# Nanobody mutations against a PqqD family protein

The target is a PqqD family protein from Gammaproteobacteria.

Target sequence: MTYINQKRKEVRTIQIEQELMLHDPAVHKVYVLNPTAVCVWDLCDGKHTIEQMVAAVSTQFDNTAQADISEDVQQTLDWFSEYGLLEKKGS

Starting nanobody, numbered sequentially along the chain: EVQLQASGGGLVQAGGSLRLSCAASRSLSRFKTTGWYRQAPGKQRELVASISRRDKLNYPDSVKGRFAISRDNAENTVYLQMNSLKPEDTAVYYCNTETAGFGEFWGQGTQVTVSS

Predicted structure:
């Protein structure tokens, strides 16, 4: 099963200070995102490449090495996919 | 879900050595940092050792030169080699992994007791 980098419409968001809480009502689970994951999540609209996400994170957190940011973005997307938070590709 | 199984604790005489193991239920490459913490009765939990996915090591001064963390990616296991143990190293030791975006996972503690 391959996911595109687009939020599922059913996932709800709640802002808690500097963190974002995602609520997935289909499985009754809540996920708390750190600032890096919030930046990535906001760009999961089906219109941004991973490279564009890395650039956005790099701009916001400019004291981190570029290779580390690229890996952080990819790992964050992998976890979003693992938790079913992204839209699935149609068959 | 991620499960971490810590083992290798026990009773050891001061000056002795012990090796702790933390087996993960998924590839360690999925984590940004893996490490060991300890908590003695009445004290706050403290970092003992960590290793990043790029093998950057971190130790507090209290254990530097005595403890060594290592990772075996083929076995999905992180080790803590503890040498020259002192009674003040007595604590419950916990392994921990940290993700890039979703916080952290903790293992069950393993008791280390160092007798004088």
């Amino acid at each position: 099963m391959t996911y595109i980098n687009q939020k599922r419409k059913e996932v709800r968001t709640i802002q808690i200070e500097q963190e974002l809480m995602l609520h997935d009502p289909a499985v009754h689970k809540v996920y708390v995102l750190n600032p890096t994951a919030v930046c990535v999540w906001d760009l999961c609209d089906g219109k941004h490449t991973i490279e564009q996400m890395v650039a956005a994170v790099s701009t916001q957190f400019d004291n981190t090495a570029q290779a580390d940011i690229s890996e952080d973005v990819q790992q964050t997307l992998d976890w979003f996919s693992e938790y079913g938070l992204l839209e699935k590709k149609g068959s | 879900e991620v499960q971490l199984q810590a083992s290798g604790g026990g009773l050891v005489q001061a000056g002795g050595s012990l090796r702790l193991s933390c087996a993960a239920s998924r590839s360690l490459s999925r984590f940004k940092t893996t490490g060991w913490y300890r908590q003695a009765p009445g004290k706050q939990r403290e970092l003992v050792a960590s290793i990043s996915r790029r093998d950057k090591l971190n130790y507090p001064d209290s254990v530097k030169g005595r403890f060594a963390i290592s990772r075996d990616n083929a076995e999905n296991t992180v080790y803590l080699q503890m040498n020259s143990l002192k009674p003040e190293d007595t604590a419950v030791y916990y392994c921990n992994t940290e993700t890039a975006g979703f916080g952290e996972f903790w293992g069950q503690g393993t008791q280390v007791t160092v007798s004088s």

The structures and binding outcomes described here are all computational predictions, not measurements.

1. Arg54Tyr + Ala100Gly scores below the starting design. In the starting binder, Arg54 in CDR2 forms salt bridges with target Asp68 and Glu71, while Ala100 in CDR3 rests against target Asp72 and hydrogen-bonds through its backbone to Asn34. The candidate cannot be placed reliably on the target. Tyrosine removes a charge and glycine loosens the loop, and either could be responsible.

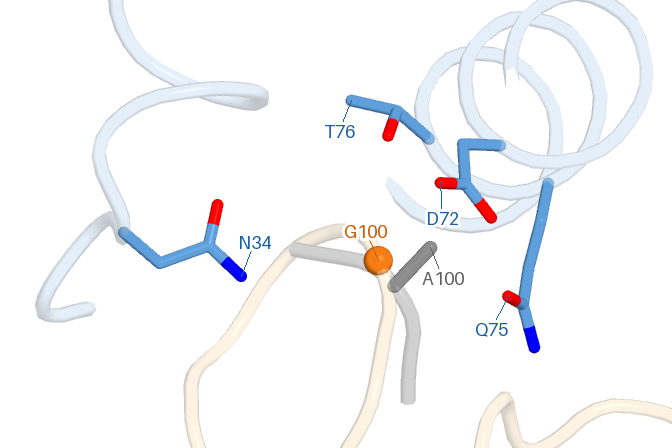
Ala100Gly near target Asn34, Asp72, Gln75 and Thr76, with the old side chain gray, the new one orange and target residues blue. Only one of the repeated predictions is pictured each time, with dashes for its possible hydrogen bonds; some don't hold up in repeat predictions, and the text doesn't count them.

2. Phe31Tyr ranks lower than the starting design. This CDR1 phenylalanine only grazes target Gln75 and Trp79, yet adding a hydroxyl leaves the binding mode uncertain. Such marginal contacts do not explain the result.

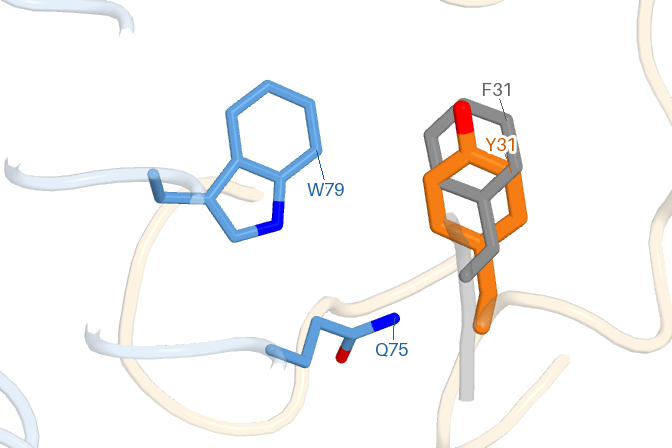
Phe31Tyr beside target Gln75 and Trp79.

3. With Arg54His, predicted affinity rises, and the candidate becomes the running best. Histidine gives up the arginine's salt bridges but lies against target Glu71 and hydrogen-bonds to it. The neighboring binder Arg53 now pairs with target Asp68. A compact polar ring may suit this acidic patch because it leaves Arg53 room to engage the carboxylates.

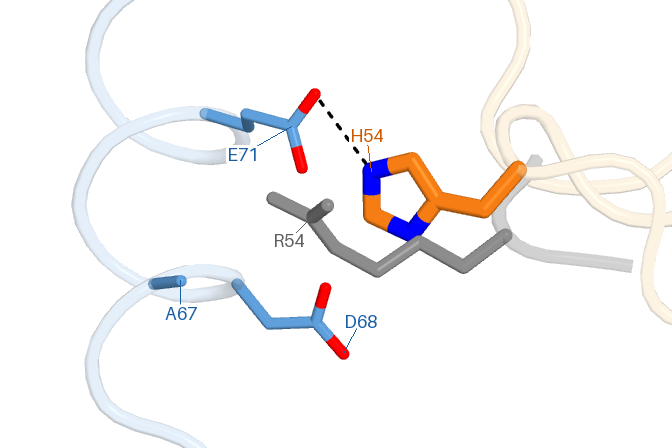
Arg54His with target Ala67, Asp68 and Glu71.

4. Gly103Pro comes out far behind the running best in the prediction. The CDR3 glycine has no lasting contact with the target, and the proline variant has no dependable pose. Proline restricts the backbone, so the loop's shape may be at issue.

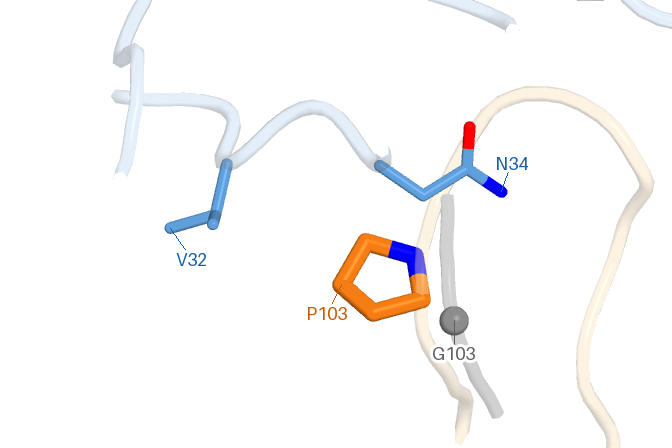
Gly103Pro near target Val32 and Asn34.

5. Gly101Ala + Gly103Pro scores above the running best and replaces it. In CDR3, Ala101 keeps the glycine's main-chain hydrogen bond with target Asn34 and adds packing against Thr76 and Trp79, while Pro103 meets target Val32 and Asn34. Binder Ala100 gains contacts with target Gln75 and Thr76, although binder Arg53 lets go of Asp68. Only Ala101 separates this candidate from the previous one, so it makes the difference when proline is present, probably by seating the loop with its methyl group.

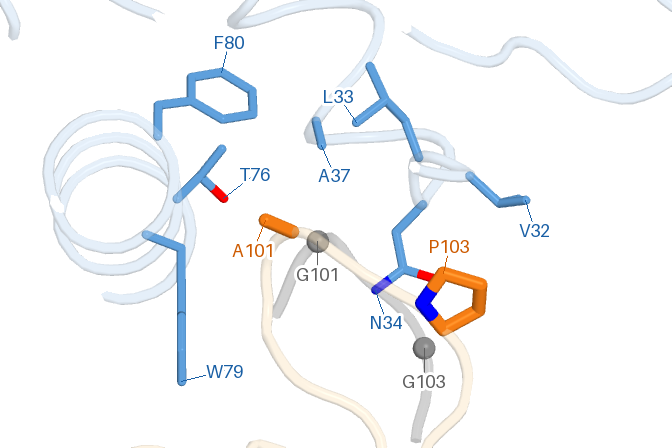
Gly101Ala + Gly103Pro among target Val32, Asn34, Thr76 and Trp79.

6. Predicted affinity falls sharply with Arg53Thr + Ala101Leu. Binder Arg53 in CDR2 makes salt bridges with target Glu71 and Asp72 and a hydrogen bond to Gln75, which a short, neutral threonine is unlikely to reproduce. Leucine also brings bulk to the alanine's place beside target Thr76 and Trp79. No convincing complex emerges, and the two effects cannot be separated.

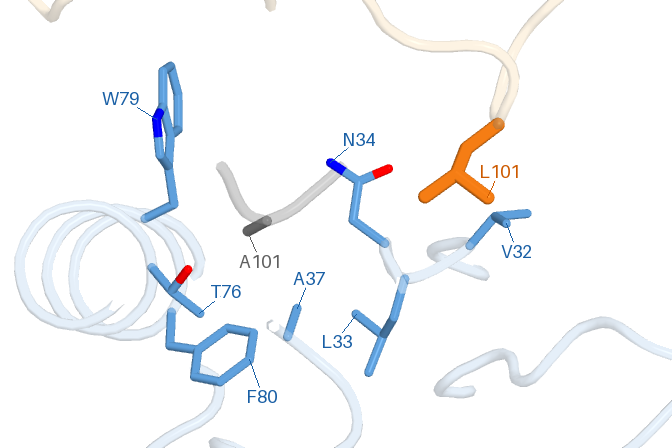
Ala101Leu laid onto the earlier design's pose, near target Asn34, Thr76 and Trp79.

7. Arg53Tyr + His54Tyr + Phe105Tyr ranks far lower than the running best, and its position on the target is unresolved. The mutations remove the CDR2 side chains that bond to target Glu71, Asp72 and Gln75, and alter a CDR3 residue that merely brushes target Tyr83. Losing the positive charge opposite the acidic patch is a plausible cause, though untested alone.

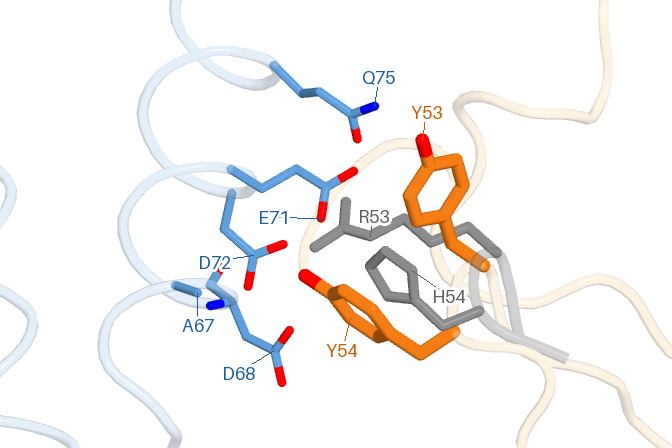
Arg53Tyr + His54Tyr laid onto the earlier design's pose, facing target Asp68, Glu71, Asp72 and Gln75.

8. Thr34Met + Glu98Lys + Glu104Asp comes out ahead in the prediction, and all three mutations enter the running best. None of these CDR1 and CDR3 positions holds a steady target contact, before or after. Binder Arg53 regains a hydrogen bond to the backbone of target Asp68, while some binder contacts with Trp79 and Asn34 disappear. The contacts offer no clear explanation, though a more positive binder may suit this acidic site.

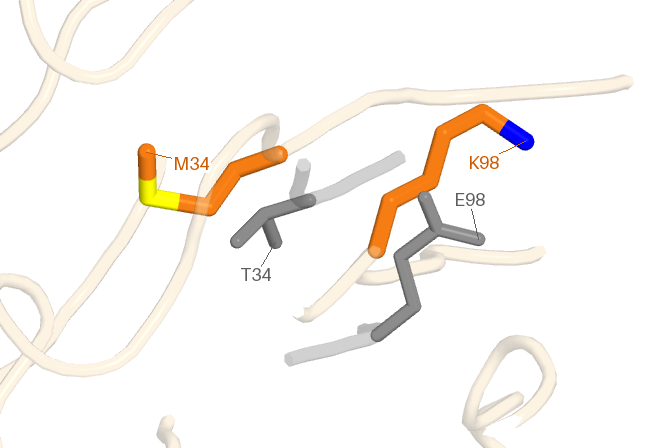
Glu98Lys and Thr34Met, with no target residue close enough to be drawn.

9. Phe102Trp scores about level with the running best and is not kept. Binder Phe102 in CDR3 sits against target Leu33, Trp79 and Tyr83. Tryptophan retains that packing and extends it to target Tyr31 and Phe80, but the backbone hydrogen bond to Asn34 is lost. This hydrophobic patch appears to accept a larger aromatic ring without rewarding it.

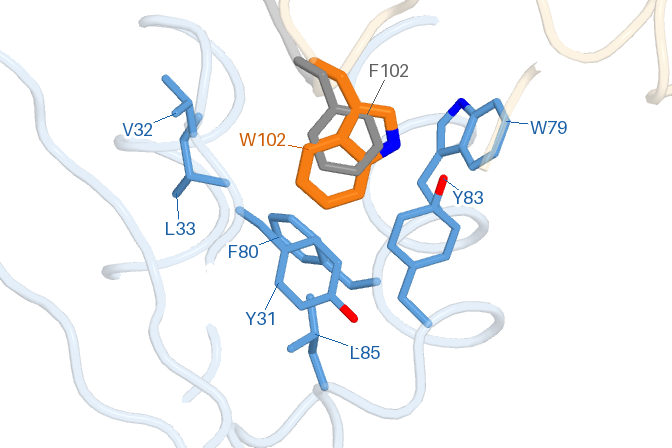
Phe102Trp among target Tyr31, Leu33, Trp79, Phe80 and Tyr83.

10. His54Arg + Ala101Gly, which restores two starting residues, scores far below the running best. Arg54 recovers its salt bridges with target Asp68 and Glu71. Gly101 still bonds to target Asn34 but no longer packs against Thr76 and Trp79, and binder Ala100 loses its hold on Gln75 and Thr76. The restored charge pairs do not rescue the candidate, in keeping with the earlier gains from histidine and alanine.

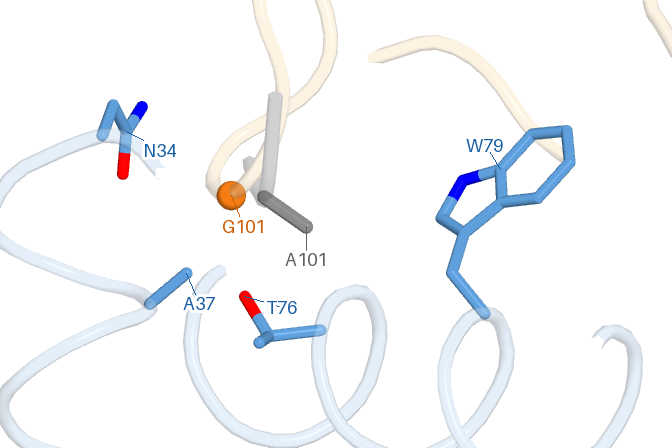
Ala101Gly near target Asn34, Ala37, Thr76 and Trp79.

11. For Ala101Thr + Phe102Pro, predicted affinity falls steeply and no reliable pose is found. Both original residues pack against target Trp79 and hydrogen-bond through their backbones to Asn34. Threonine introduces a branched, polar group, while proline removes both the aromatic ring and a backbone NH. Either could unsettle this stretch of CDR3.

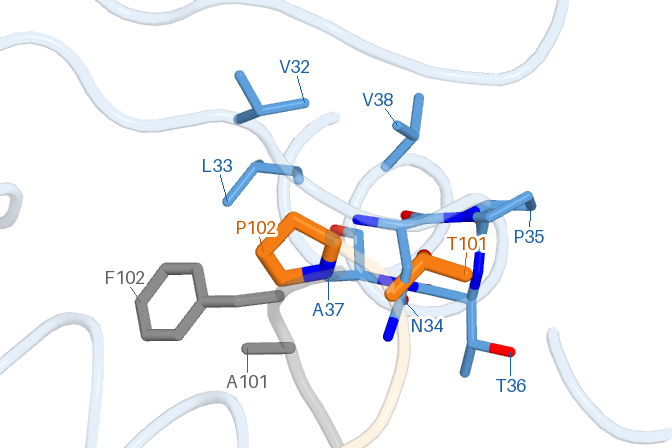
Ala101Thr + Phe102Pro laid onto the earlier design's pose, along target Val32 to Val38.

12. Arg53Ser + Phe102Leu lands far behind the running best in the prediction, without a trustworthy pose. Serine cannot replace the arginine's salt bridges to target Glu71 and Asp72, and leucine offers less surface than phenylalanine to target Leu33, Trp79 and Tyr83. Two apparent anchors change at once, so the cost of each is unknown.

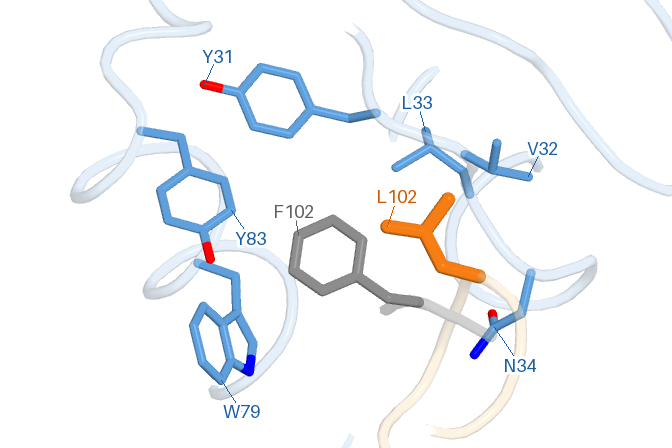
Phe102Leu laid onto the earlier design's pose, near target Leu33, Trp79 and Tyr83.

13. Arg26Glu + Ala101Met ranks lower than the running best. In CDR1, Arg26 lies against target Trp79 and pairs with Glu82, whereas glutamate makes no stable contact and may be repelled. Met101 keeps the bond to target Asn34 and reaches Leu33, Ala37, Trp79, Phe80 and Tyr83, while binder Phe102 shifts from Leu33 toward Tyr31. A long side chain can therefore fit at position 101 in the model, but the charge reversal obscures whether it helps.

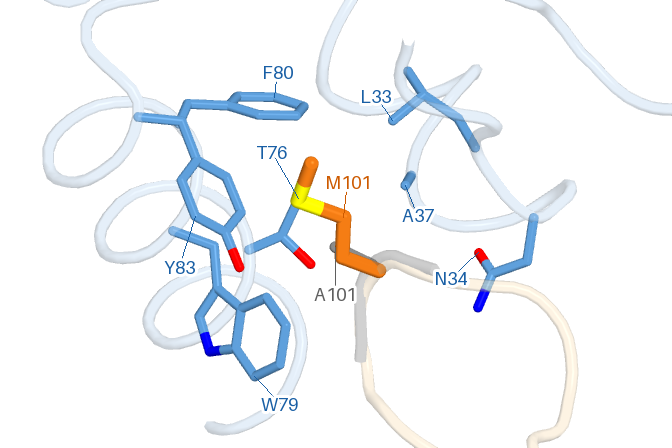
Ala101Met among target Leu33, Ala37, Trp79, Phe80 and Tyr83.

14. Arg30His + Arg53Phe + Pro103His brings a large fall in predicted affinity. In CDR1, His30 lacks the arginine's salt bridge to target Glu82 and hardly reaches Trp79. Phe53 abandons the polar network around target Glu71, Asp72 and Gln75, and binder His54 also loses Glu71. His103 stays against target Val32 and adds a main-chain hydrogen bond to it, so the lost arginines seem the likelier cause.

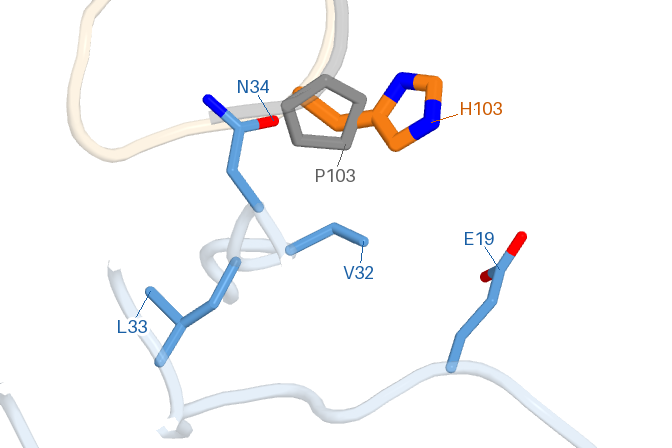
Pro103His near target Glu19, Val32, Leu33 and Asn34.

15. Phe31Tyr + Phe102Ile scores far below the running best, and the model finds no settled binding mode. Binder Phe31 only skims target Gln75, but tyrosine there has already ranked lower on its own. Isoleucine, branched and nonaromatic, may add to the loss by covering target Leu33, Trp79 and Tyr83 less well than Phe102.

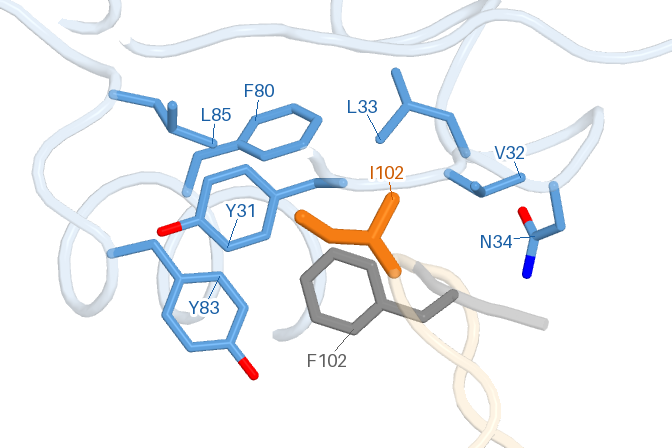
Phe102Ile near target Tyr31, Leu33, Phe80 and Tyr83.

16. Ser52Thr + Leu57Thr + Pro103Gly leaves predicted affinity about unchanged, and the running best stands. The two CDR2 positions make no sustained target contact with either set of residues. Gly103 trades the proline's packing on target Val32 for backbone hydrogen bonds to Val32 and Asn34. With binder Ala101 in place, proline appears dispensable.

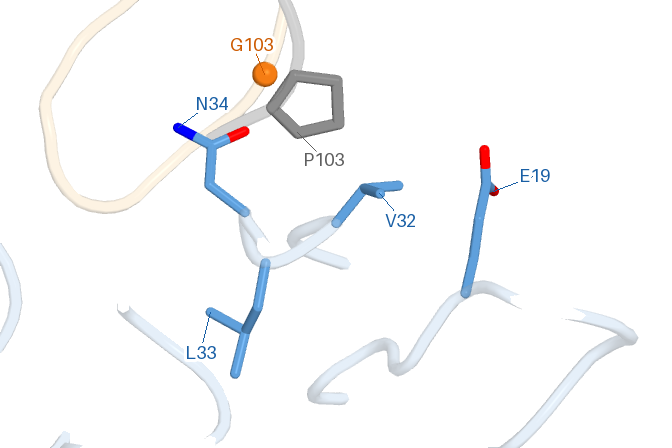
Pro103Gly near target Glu19, Val32, Leu33 and Asn34.

17. Thr99Asp + Ala100Ser ranks far lower than the running best. In CDR3, Asp99 forms a backbone hydrogen bond to target Asn34, which threonine only grazed. Ser100 gains a hydrogen bond to target Gln75 but loses the alanine's backbone bond to Thr76. Binder Arg26, Ser29 and Arg53 also lose bonds to target Glu82, Gln75 and Asp68, respectively. The new polar groups may cost more to bury than they return, especially a negative charge near an acidic surface.

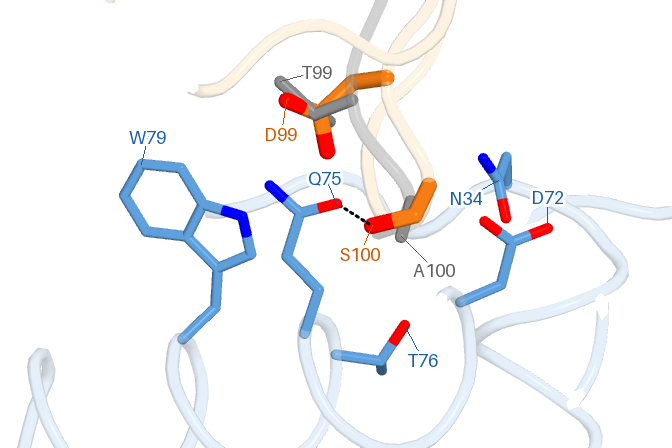
Thr99Asp + Ala100Ser near target Asn34, Asp72, Gln75, Thr76 and Trp79.

18. Arg30Pro + Ala101Gly comes out far behind in the prediction and cannot be positioned with confidence. Proline removes the arginine that packs against target Trp79 and pairs with Glu82, and it may distort CDR1. Glycine removes the methyl group facing target Thr76 and Trp79. Both mutations take away side chains that meet the same tryptophan, which may explain the size of the loss.

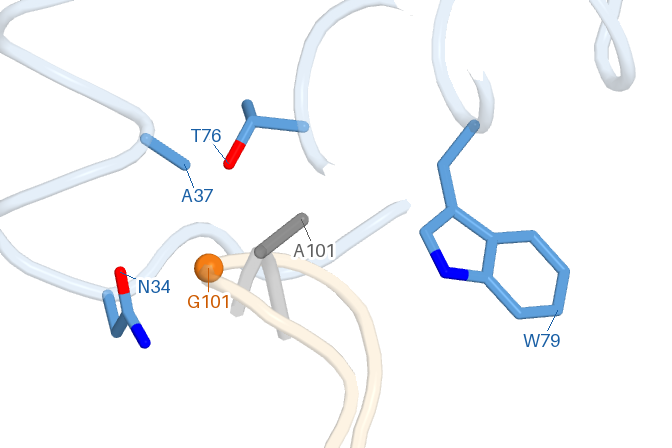
Ala101Gly beside target Asn34, Ala37, Thr76 and Trp79.

19. Phe31Leu + Thr33Ser scores above the running best and takes its place. Leu31, like the phenylalanine, only brushes target Gln75, and binder position 33 remains without a steady target contact. Elsewhere in CDR1, Arg26 gains a hydrogen bond to target Tyr83. The smaller side chains may let the loop settle differently, but neither can be credited alone.

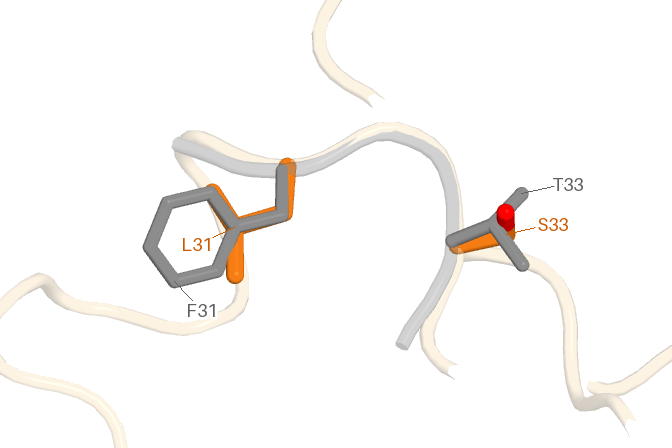
Phe31Leu + Thr33Ser, with no target residue close enough to be drawn.

The best design overall is candidate 19, which carries Phe31Leu + Thr33Ser + Thr34Met + Arg54His + Glu98Lys + Gly101Ala + Gly103Pro + Glu104Asp. It ranks far higher than the starting design in the prediction, and its interface is modelled with confidence.

Final sequence: EVQLQASGGGLVQAGGSLRLSCAASRSLSRLKSMGWYRQAPGKQRELVASISRHDKLNYPDSVKGRFAISRDNAENTVYLQMNSLKPEDTAVYYCNTKTAAFPDFWGQGTQVTVSS

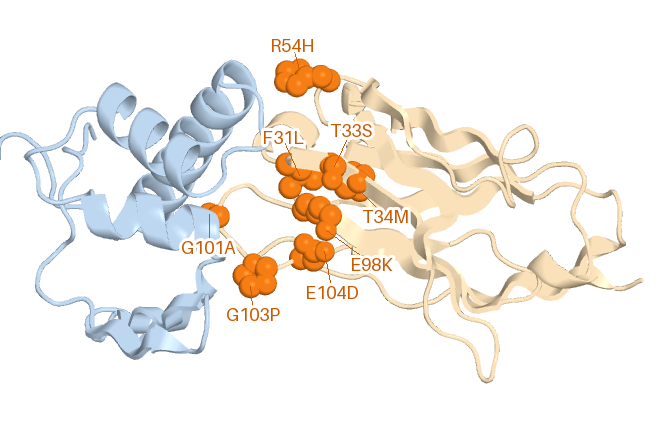
The whole final complex, with the target pale blue, the binder pale orange and the side chains that differ from the start as orange spheres.

Against this target, the predictions favor a binder that combines close CDR3 packing with positive charges in CDR1 and CDR2. In CDR3, they favor alanines at 100 and 101, which fit against target Asp72, Gln75, Thr76 and Trp79 while the loop's backbone bonds to Asn34. Position 102 suits an aromatic ring, phenylalanine or tryptophan, against target Leu33, Trp79 and Tyr83. Position 103 accepts proline or glycine when Ala101 is present.

On the acidic helical surface, the predictions favor binder Arg53 opposite target Glu71 and Asp72, with histidine rather than a second arginine at 54. Binder Lys32 also pairs with target Asp72, and binder Arg26 and Arg30 both cover target Trp79 and pair with Glu82.

The clearest mutations to avoid are tyrosine at binder position 31 and proline at 103 while 101 is glycine. Candidates also rank lower whenever they replace Arg26, Arg30 or Arg53, put a nonaromatic residue at 102, or make 99 and 100 more polar, although those changes appear only in combinations.